# Nanobody design against a DUF2132 domain-containing protein

An aspartate projects from a helix of the target, a DUF2132 domain-containing protein from Pseudomonadota, and the starting nanobody cups it in the backbone of its CDR2 loop.

Target sequence: MQADEPTATPHTLLAMPDSSAPAQRPQQARNPLHGLTLEAIVTQLADFYGWDDLGQRIPVRCFTHEPSVGSSLKFLRKTPWAREKVESLYLFMLRDQKRQDF

Starting nanobody: QLQLVETGGGLVKPGGSLRLSCVVSGFKISNRNMAWVRQAPGKELEWVSTIGAGGGRTYYEDSVRGRFTISTDNAKNTLYLQMSSLKPEDTAVYYCARAKPGRPRIVDENGPWGQGTQVTVSS

Structure prediction before any mutation:
Amino acid sequence: MQADEPTATPHTLLAMPDSSAPAQRPQQARNPLHGLTLEAIVTQLADFYGWDDLGQRIPVRCFTHEPSVGSSLKFLRKTPWAREKVESLYLFMLRDQKRQDF
Amino acid sequence: QLQLVETGGGLVKPGGSLRLSCVVSGFKISNRNMAWVRQAPGKELEWVSTIGAGGGRTYYEDSVRGRFTISTDNAKNTLYLQMSSLKPEDTAVYYCARAKPGRPRIVDENGPWGQGTQVTVSS
Repeated sequence: MQADEPTATPHTLLAMPDSSAPAQRPQQARNPLHGLTLEAIVTQLADFYGWDDLGQRIPVRCFTHEPSVGSSLKFLRKTPWAREKVESLYLFMLRDQKRQDF
Repeated sequence: QLQLVETGGGLVKPGGSLRLSCVVSGFKISNRNMAWVRQAPGKELEWVSTIGAGGGRTYYEDSVRGRFTISTDNAKNTLYLQMSSLKPEDTAVYYCARAKPGRPRIVDENGPWGQGTQVTVSS
């Protein structure tokens, strides 16, 4: 009868939270960005860090000069390397936010 | 130069309401997460509420959730705290401040600071 298989593959997924990672891994249907729009990600990042700190972390003009969610979306949708940085920071924020929620 | 001016405090009975205002000059509140903190006599600063710069997400300390509402008027560069169902435990000097970057439930203690506005809730 069964031994509960401790399939520890989550460690591999968690070891690569890098936003540059490919979209999907078979056993990891639990993409933490699943169901999130870029708009929601940027909105939450700006609500968490503020635009000034966000612009220090990712120094792109849409965060440092007259920042808004709308202008940020226009830039990020056309700029894959910046979008990847934004998505990586969002994942970091989720871990940091859990620590601060204590 | 950076300046925060808090107004709207006063003496009120338990169950009453007050609206605090914080007029800011020297920086745009729309670029920063802004917060209210309070200090009761003989106690340390206590974070009360923060409003986010992105979509205006609000954060509240547990004891005020449901009774206090933080908001902004970016055109006037002004932060507000609407307080209702006030309790004697809410008695404090209230300050507005910038939230610490990346720590929305913590204020930037390095300032700038205003003089605060006294709220006294007493029978």

That aspartate is Asp47, and it hydrogen bonds with the main chain of binder residues Ala53 through Arg57. Alongside, CDR1 meets the target's Asp47, Phe48, Trp51 and Asp52, while CDR3 reaches its Phe48, Asp53, Gln100 and Asp101. Numbering is sequential along each chain and follows no antibody scheme.

Every structure here is a computer prediction, and every outcome is calculated from the modelled interface rather than measured. Each round mutates the current lead, which at first is the starting nanobody.

## Round 1: Gly54Val

The Gly54Val variant is expected to be a much weaker binder than the start. Gly54 lies in CDR2 and gives a backbone hydrogen bond to target Asp47. With valine, the complex cannot be modelled reliably, so it is only an inference that the branched side chain crowds the helix or strains the loop.

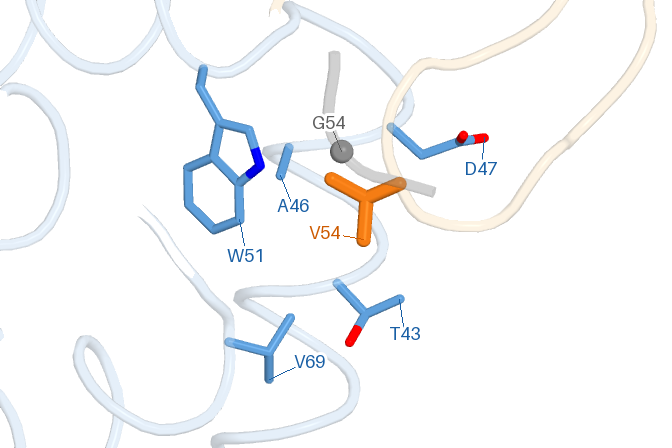
Gly54Val beside target Thr43, Ala46, Asp47, Trp51 and Val69, with the old side chain in gray, the new one in orange and target residues in blue. Each close-up shows one of several predicted models, with close polar atoms joined by dashes; a bond that most other predictions lack is treated as absent in the text.

## Round 2: Gly54Ala

Gly54Ala leaves predicted binding about the same and is not carried forward. Alanine keeps the backbone bond to target Asp47 and adds packing against Thr43, Ala46 and Trp51, but binder Ala53 loses its backbone bond to that tryptophan. The gain and the loss may roughly cancel.

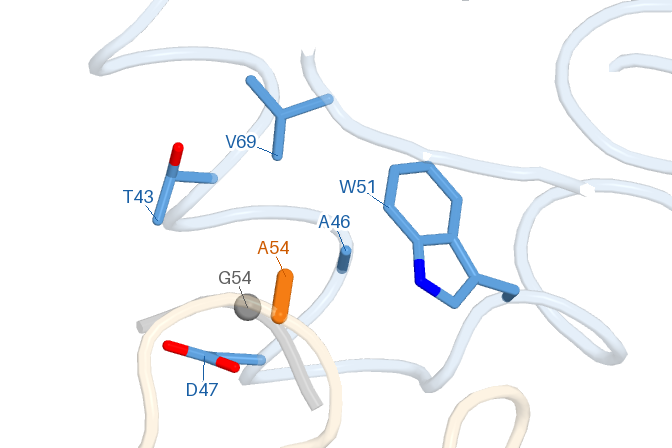
Gly54Ala near target Thr43, Ala46, Asp47, Trp51 and Val69, with the old binder laid onto the new pose.

## Round 3: Arg103Gly

Arg103Gly, in CDR3, is expected to give a weaker binder. The arginine rests against target Gln100, whereas glycine only grazes Gln100 and Phe48. Binder Pro104 and Arg105 pick up contact with target Phe102, apparently too little to offset the missing side chain or a looser loop.

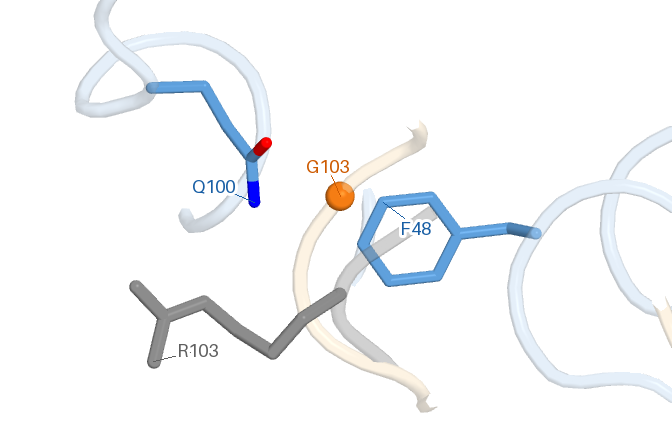
Arg103Gly with target Phe48 and Gln100.

## Round 4: Val107Pro

With Val107Pro, the nanobody is expected to be a stronger binder, and it becomes the current lead. Neither residue at this CDR3 position keeps a consistent contact with the target, so the contacts do not explain the gain. Proline restricts the backbone and might help hold the loop in its bound shape.

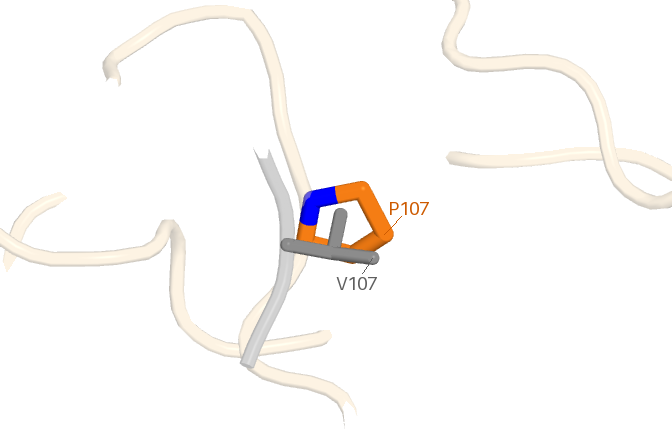
Val107Pro, with no target residue close enough to be drawn.

## Round 5: Ala53Pro

A much weaker binder is expected from Ala53Pro. In the current lead, the backbone of this CDR2 alanine hydrogen bonds to target Asp47 and Trp51, while the variant has no dependable placement on the target. Proline lacks an amide hydrogen and limits backbone angles, either of which could spoil the cup around the aspartate.

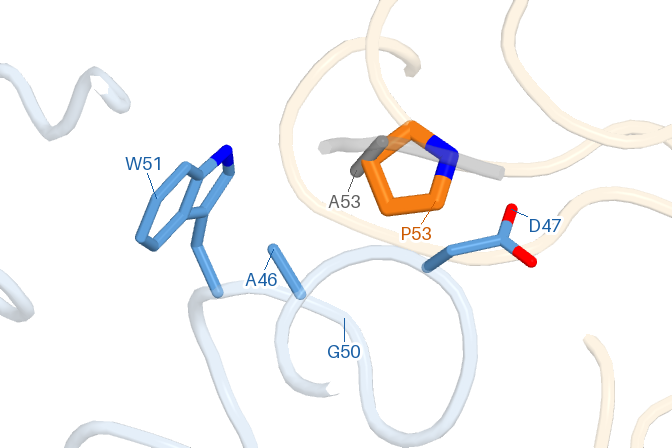
Ala53Pro with target Ala46, Asp47, Gly50 and Trp51.

## Round 6: Ser30Lys

The Ser30Lys variant is expected to bind about as well as the current lead, so serine stays. This CDR1 residue only brushes target Trp51, and lysine adds similarly faint contact with Glu66 and Pro67. No salt bridge to the glutamate appears, which fits a position on the rim of the interface.

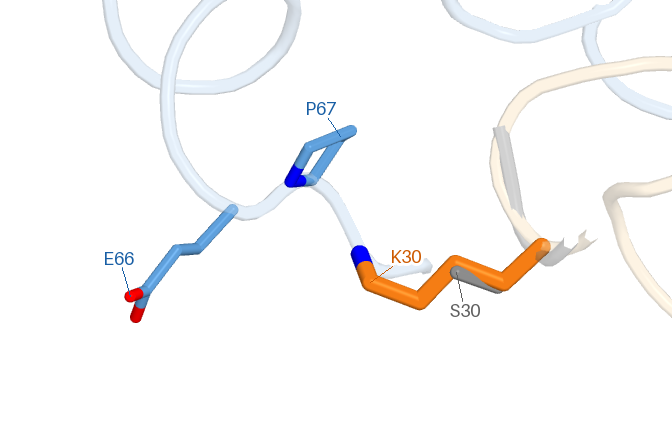
Ser30Lys with target Glu66 and Pro67.

## Round 7: Ala53Thr

Ala53Thr makes no appreciable difference to expected binding and is not kept. Threonine preserves the backbone bonds to target Asp47 and Trp51, and its hydroxyl adds bonds to the main chain of Ala46 and Trp51. These may do no more than repay the cost of taking the hydroxyl out of water and fitting a larger residue.

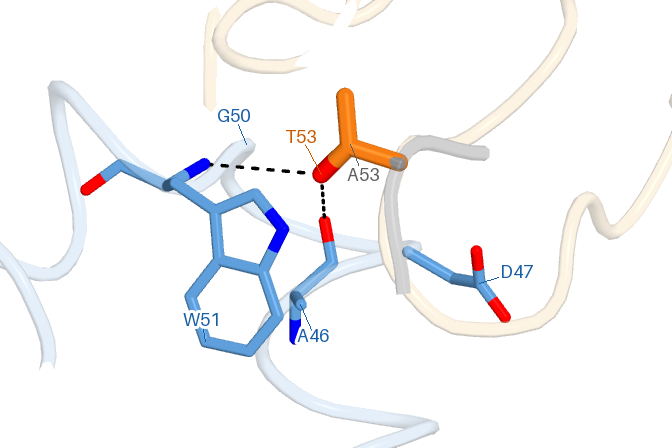
Ala53Thr beside target Ala46, Asp47, Gly50 and Trp51.

## Round 8: Gly54Ala

Gly54Ala, now on the lead carrying Pro107, is expected to make a weaker binder. As in round 2, alanine keeps the bond to target Asp47 and lies against Thr43, Ala46 and Trp51, while binder Ala53 loses its bond to Trp51. This time binder Asn31 also loses its packing against target Pro67. That extra loss may tip a previously even trade.

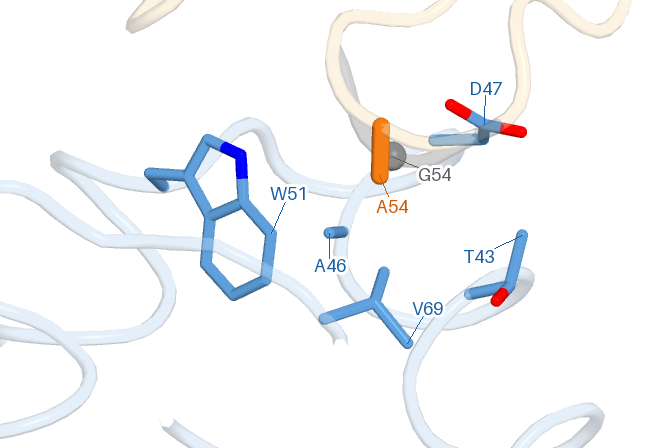
Gly54Ala with target Thr43, Ala46, Asp47, Trp51 and Val69.

## Round 9: Arg32Tyr

Arg32Tyr is expected to yield a stronger binder and joins Val107Pro in the current lead. Both side chains at this CDR1 position lie against target Asp52, and with tyrosine present, binder Pro101 gains contact with target Tyr49. The arginine shows no salt bridge to Asp52, so its charge may contribute little. A flat, less flexible ring plausibly packs better here and helps seat CDR3.

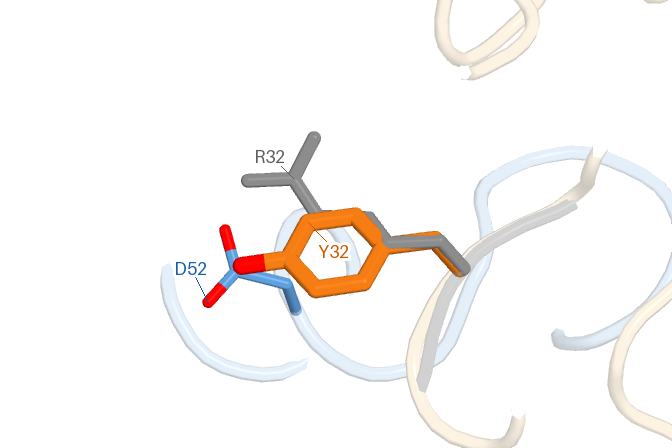
Arg32Tyr beside target Asp52.

## Round 10: Gly52Ser

The nanobody with Gly52Ser is expected to be a far weaker binder. Gly52 comes just before the CDR2 stretch that holds target Asp47 and itself makes only glancing contact with it. The serine variant gives no trustworthy model of the complex. A likely reading is that even a small side chain takes up room that the aspartate or the loop needs.

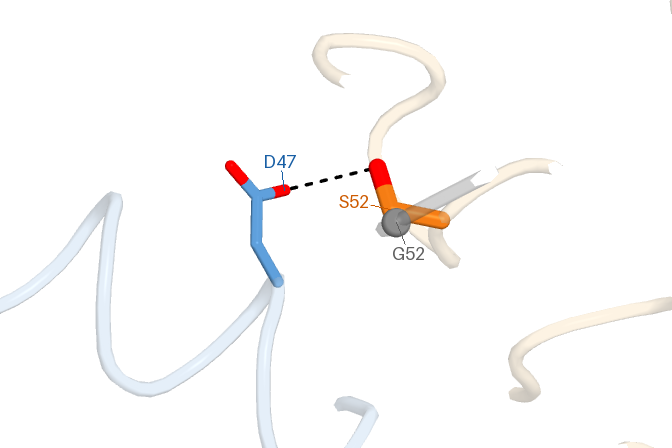
Gly52Ser beside target Asp47.

## Round 11: Ala53Thr

On the lead that now includes Tyr32, Ala53Thr is expected to produce a weaker binder. Threonine again keeps alanine's backbone bonds and adds bonds to the main chain of target Ala46 and Trp51. It also presses against Trp51, and binder Arg57 gains a backbone bond to target Asp47. These added contacts do not account for the decline. Taken with round 7, they show that extra hydrogen bonds need not improve a prediction.

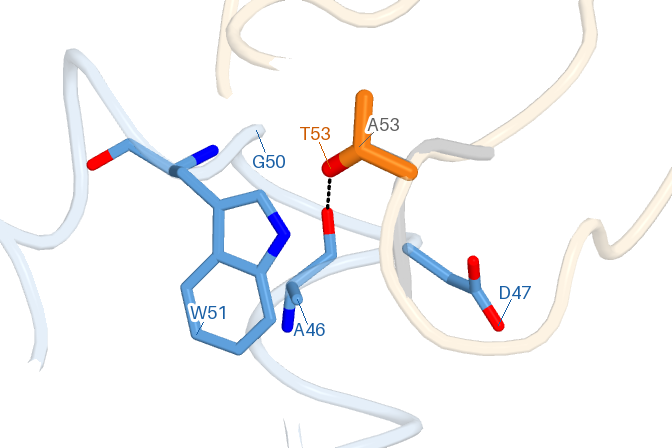
Ala53Thr with target Ala46, Asp47, Gly50 and Trp51.

## Round 12: Gly55Lys

Gly55Lys is expected to leave the nanobody a much weaker binder. The lysine retains this CDR2 position's backbone bond to target Asp47, forms a salt bridge with Glu39 and leans on Thr43. However, the binder shifts on the target, and its Ala53 loses a backbone bond to Asp47. The new charge pair seems a poor exchange for disturbing the loop's hold on the aspartate.

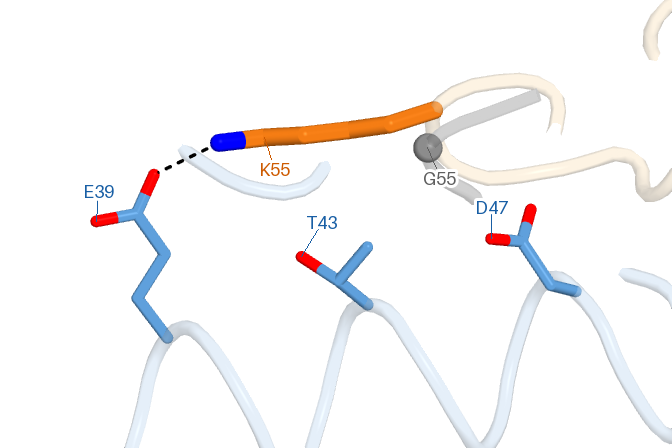
Gly55Lys with target Glu39, Thr43 and Asp47.

## Round 13: Arg105Pro

A weaker binder is expected with Arg105Pro. This CDR3 arginine pairs with target Asp101 in the starting design but has no persistent contact in the current lead, and proline only skims target Asp47 and Phe48.

The larger changes lie elsewhere in the loop. Binder Pro101 and Arg103 gain packing against target Phe48, but binder Gly102 loses its backbone bond to target Gln100, and Arg103 loses both its contact with Gln100 and its salt bridge with target Asp96. Proline probably reshapes CDR3 and draws it away from those helical residues.

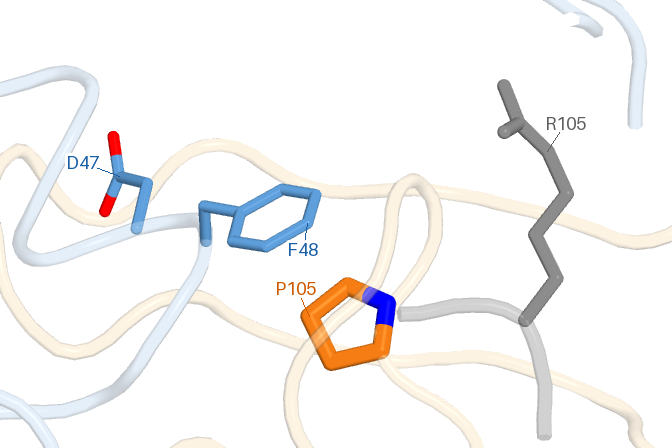
Arg105Pro near target Asp47 and Phe48, with the old binder laid onto the new pose.

## Round 14: Pro104Gln

The Pro104Gln variant is expected to be a weaker binder. Both residues at this CDR3 position sit against target Phe48, so the contacts alone do not explain the difference. Proline's compact, nonpolar ring may suit the aromatic surface better than a flexible polar chain, and it may also brace the loop.

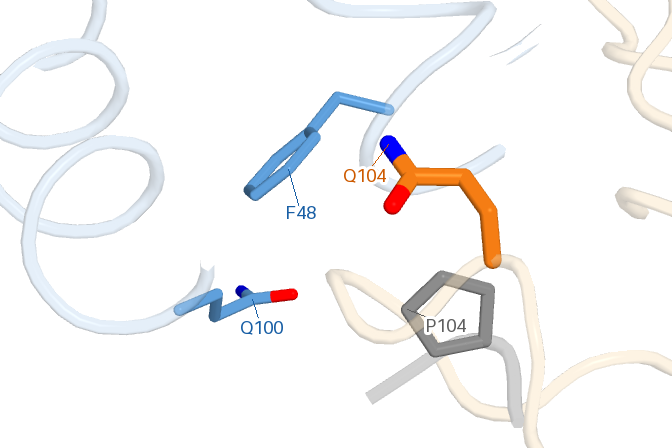
Pro104Gln with target Phe48 and Gln100.

## Round 15: Gly52Lys

Gly52Lys is expected to give a far weaker binder. The glycine lightly touches target Asp47, and with lysine no convincing bound arrangement emerges. A positive charge near an aspartate can look attractive, but this result and the serine result both suggest that the position has no room for a side chain.

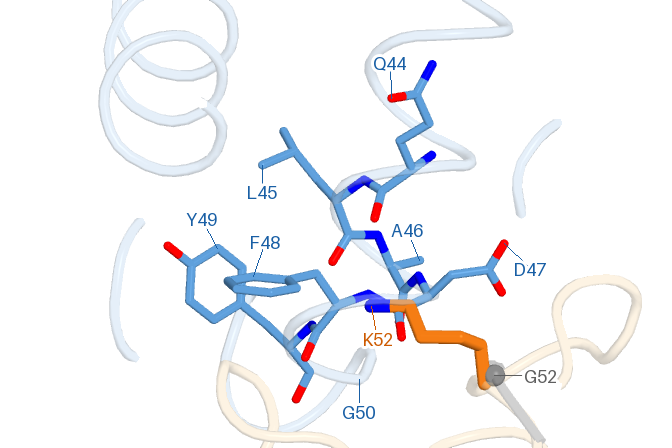
Gly52Lys laid onto the earlier design's pose, with target residues Gln44 through Gly50, including Asp47 and Phe48.

## Round 16: Pro104Glu

With Pro104Glu, a much weaker binder is expected. Proline's packing against target Phe48 disappears, glutamate finds no lasting contact in its place, and binder Gly102 loses its backbone bond to target Gln100. The similarly sized glutamine costs less, which points to charge as the added problem. A carboxylate is a poor partner for a phenyl ring, especially on a surface rich in aspartates.

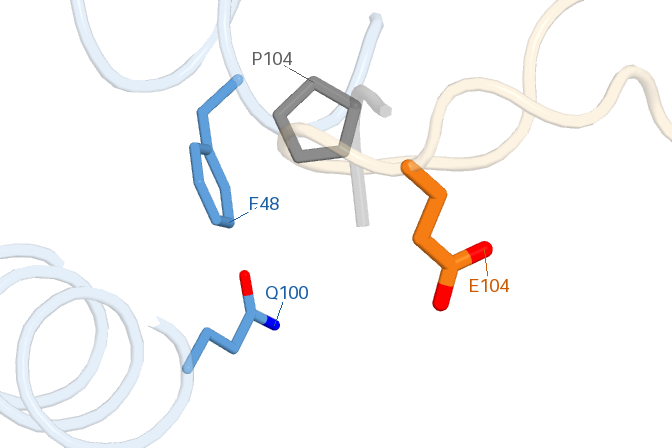
Pro104Glu with target Phe48 and Gln100.

## Round 17: Asn33Pro

Asn33Pro is expected to make a stronger binder and is carried into the current lead. The CDR1 asparagine hydrogen bonds to the backbone of target Asp47 and Phe48, whereas proline nestles against Tyr49.

The neighbours adjust as well. Binder Asn31 gains packing against target Trp51, and binder Ala53 and Arg57 each gain a backbone bond to Asp47, in Ala53's case to its main chain. In exchange, Ala53 loses its bond to Trp51 and Arg57 its packing against Asp47. Proline may help both by offering the tyrosine a nonpolar surface and by letting CDR2 settle around the aspartate.

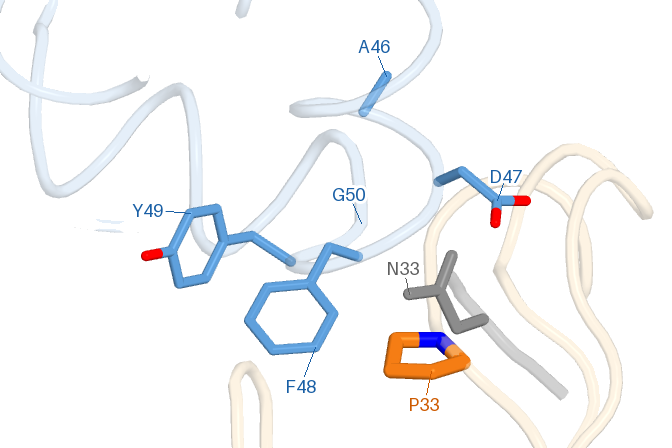
Asn33Pro with target Ala46, Asp47, Phe48, Tyr49 and Gly50.

## Round 18: Gly52Leu

The Gly52Leu variant is expected to be a much weaker binder. Where glycine hardly meets target Asp47, leucine presses against both Asp47 and Phe48. Binder Gly55 and Gly56 lose their backbone bonds to Asp47, and binder Pro33 loses contact with target Tyr49. Leucine appears to wedge the interface open, consistent with the crowding inferred for serine and lysine.

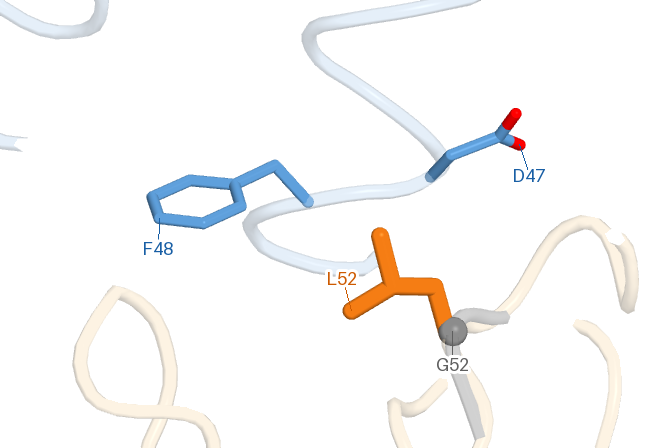
Gly52Leu near target Asp47 and Phe48, with the old binder laid onto the new pose.

## The final design

The best design of the series is the lead from round 17, Arg32Tyr/Asn33Pro/Val107Pro. It is expected to be a much stronger binder than the start, and its interface is predicted with confidence.

Final sequence: QLQLVETGGGLVKPGGSLRLSCVVSGFKISNYPMAWVRQAPGKELEWVSTIGAGGGRTYYEDSVRGRFTISTDNAKNTLYLQMSSLKPEDTAVYYCARAKPGRPRIPDENGPWGQGTQVTVSS

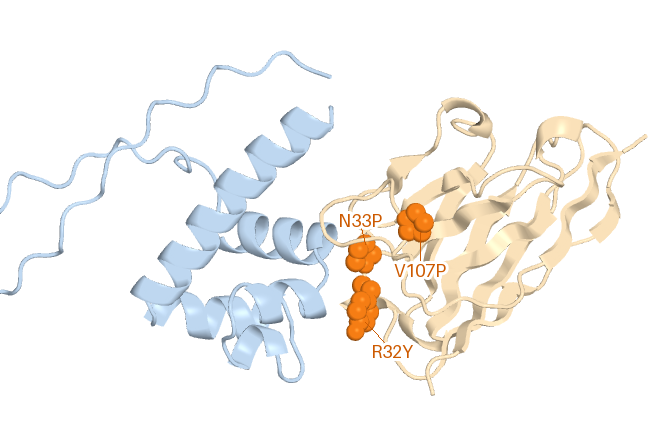
The whole final complex, with the target in pale blue, the binder in pale orange and the side chains of Arg32Tyr/Asn33Pro/Val107Pro as orange spheres.

## What this target wants from a binder

Above all, the predictions favor a compact CDR2 whose backbone, from position 53 to 57, surrounds target Asp47. Glycine is preferred at 52, 54 and 55, and alanine at 53. Alanine at 54 and threonine at 53 add contacts but are neutral at best.

Around that anchor, the models favor ring-shaped side chains. In CDR1, Tyr32 lies against target Asp52 and Pro33 against target Tyr49, while Asn31 pairs its backbone with that of target Trp51 and Asp52. In CDR3, Pro101 covers target Tyr49 and Asp53, and Pro104 covers target Phe48 and Phe102. Binder Gly102 hydrogen bonds to target Phe48 and Gln100, and the long, positive Arg103 reaches target Asp96 and Gln100. Binder Arg57, Tyr59 and Arg105 complete the packing around target Phe102. Proline is also favored at 107, though it has no steady contact of its own.

The predictions argue against a side chain at binder position 52, bulk at 54 or 55, proline at 53 or 105, glycine at 103, and a polar or, especially, acidic residue at 104. In these models, a new contact is not worth having if it costs CDR2 its hold on Asp47.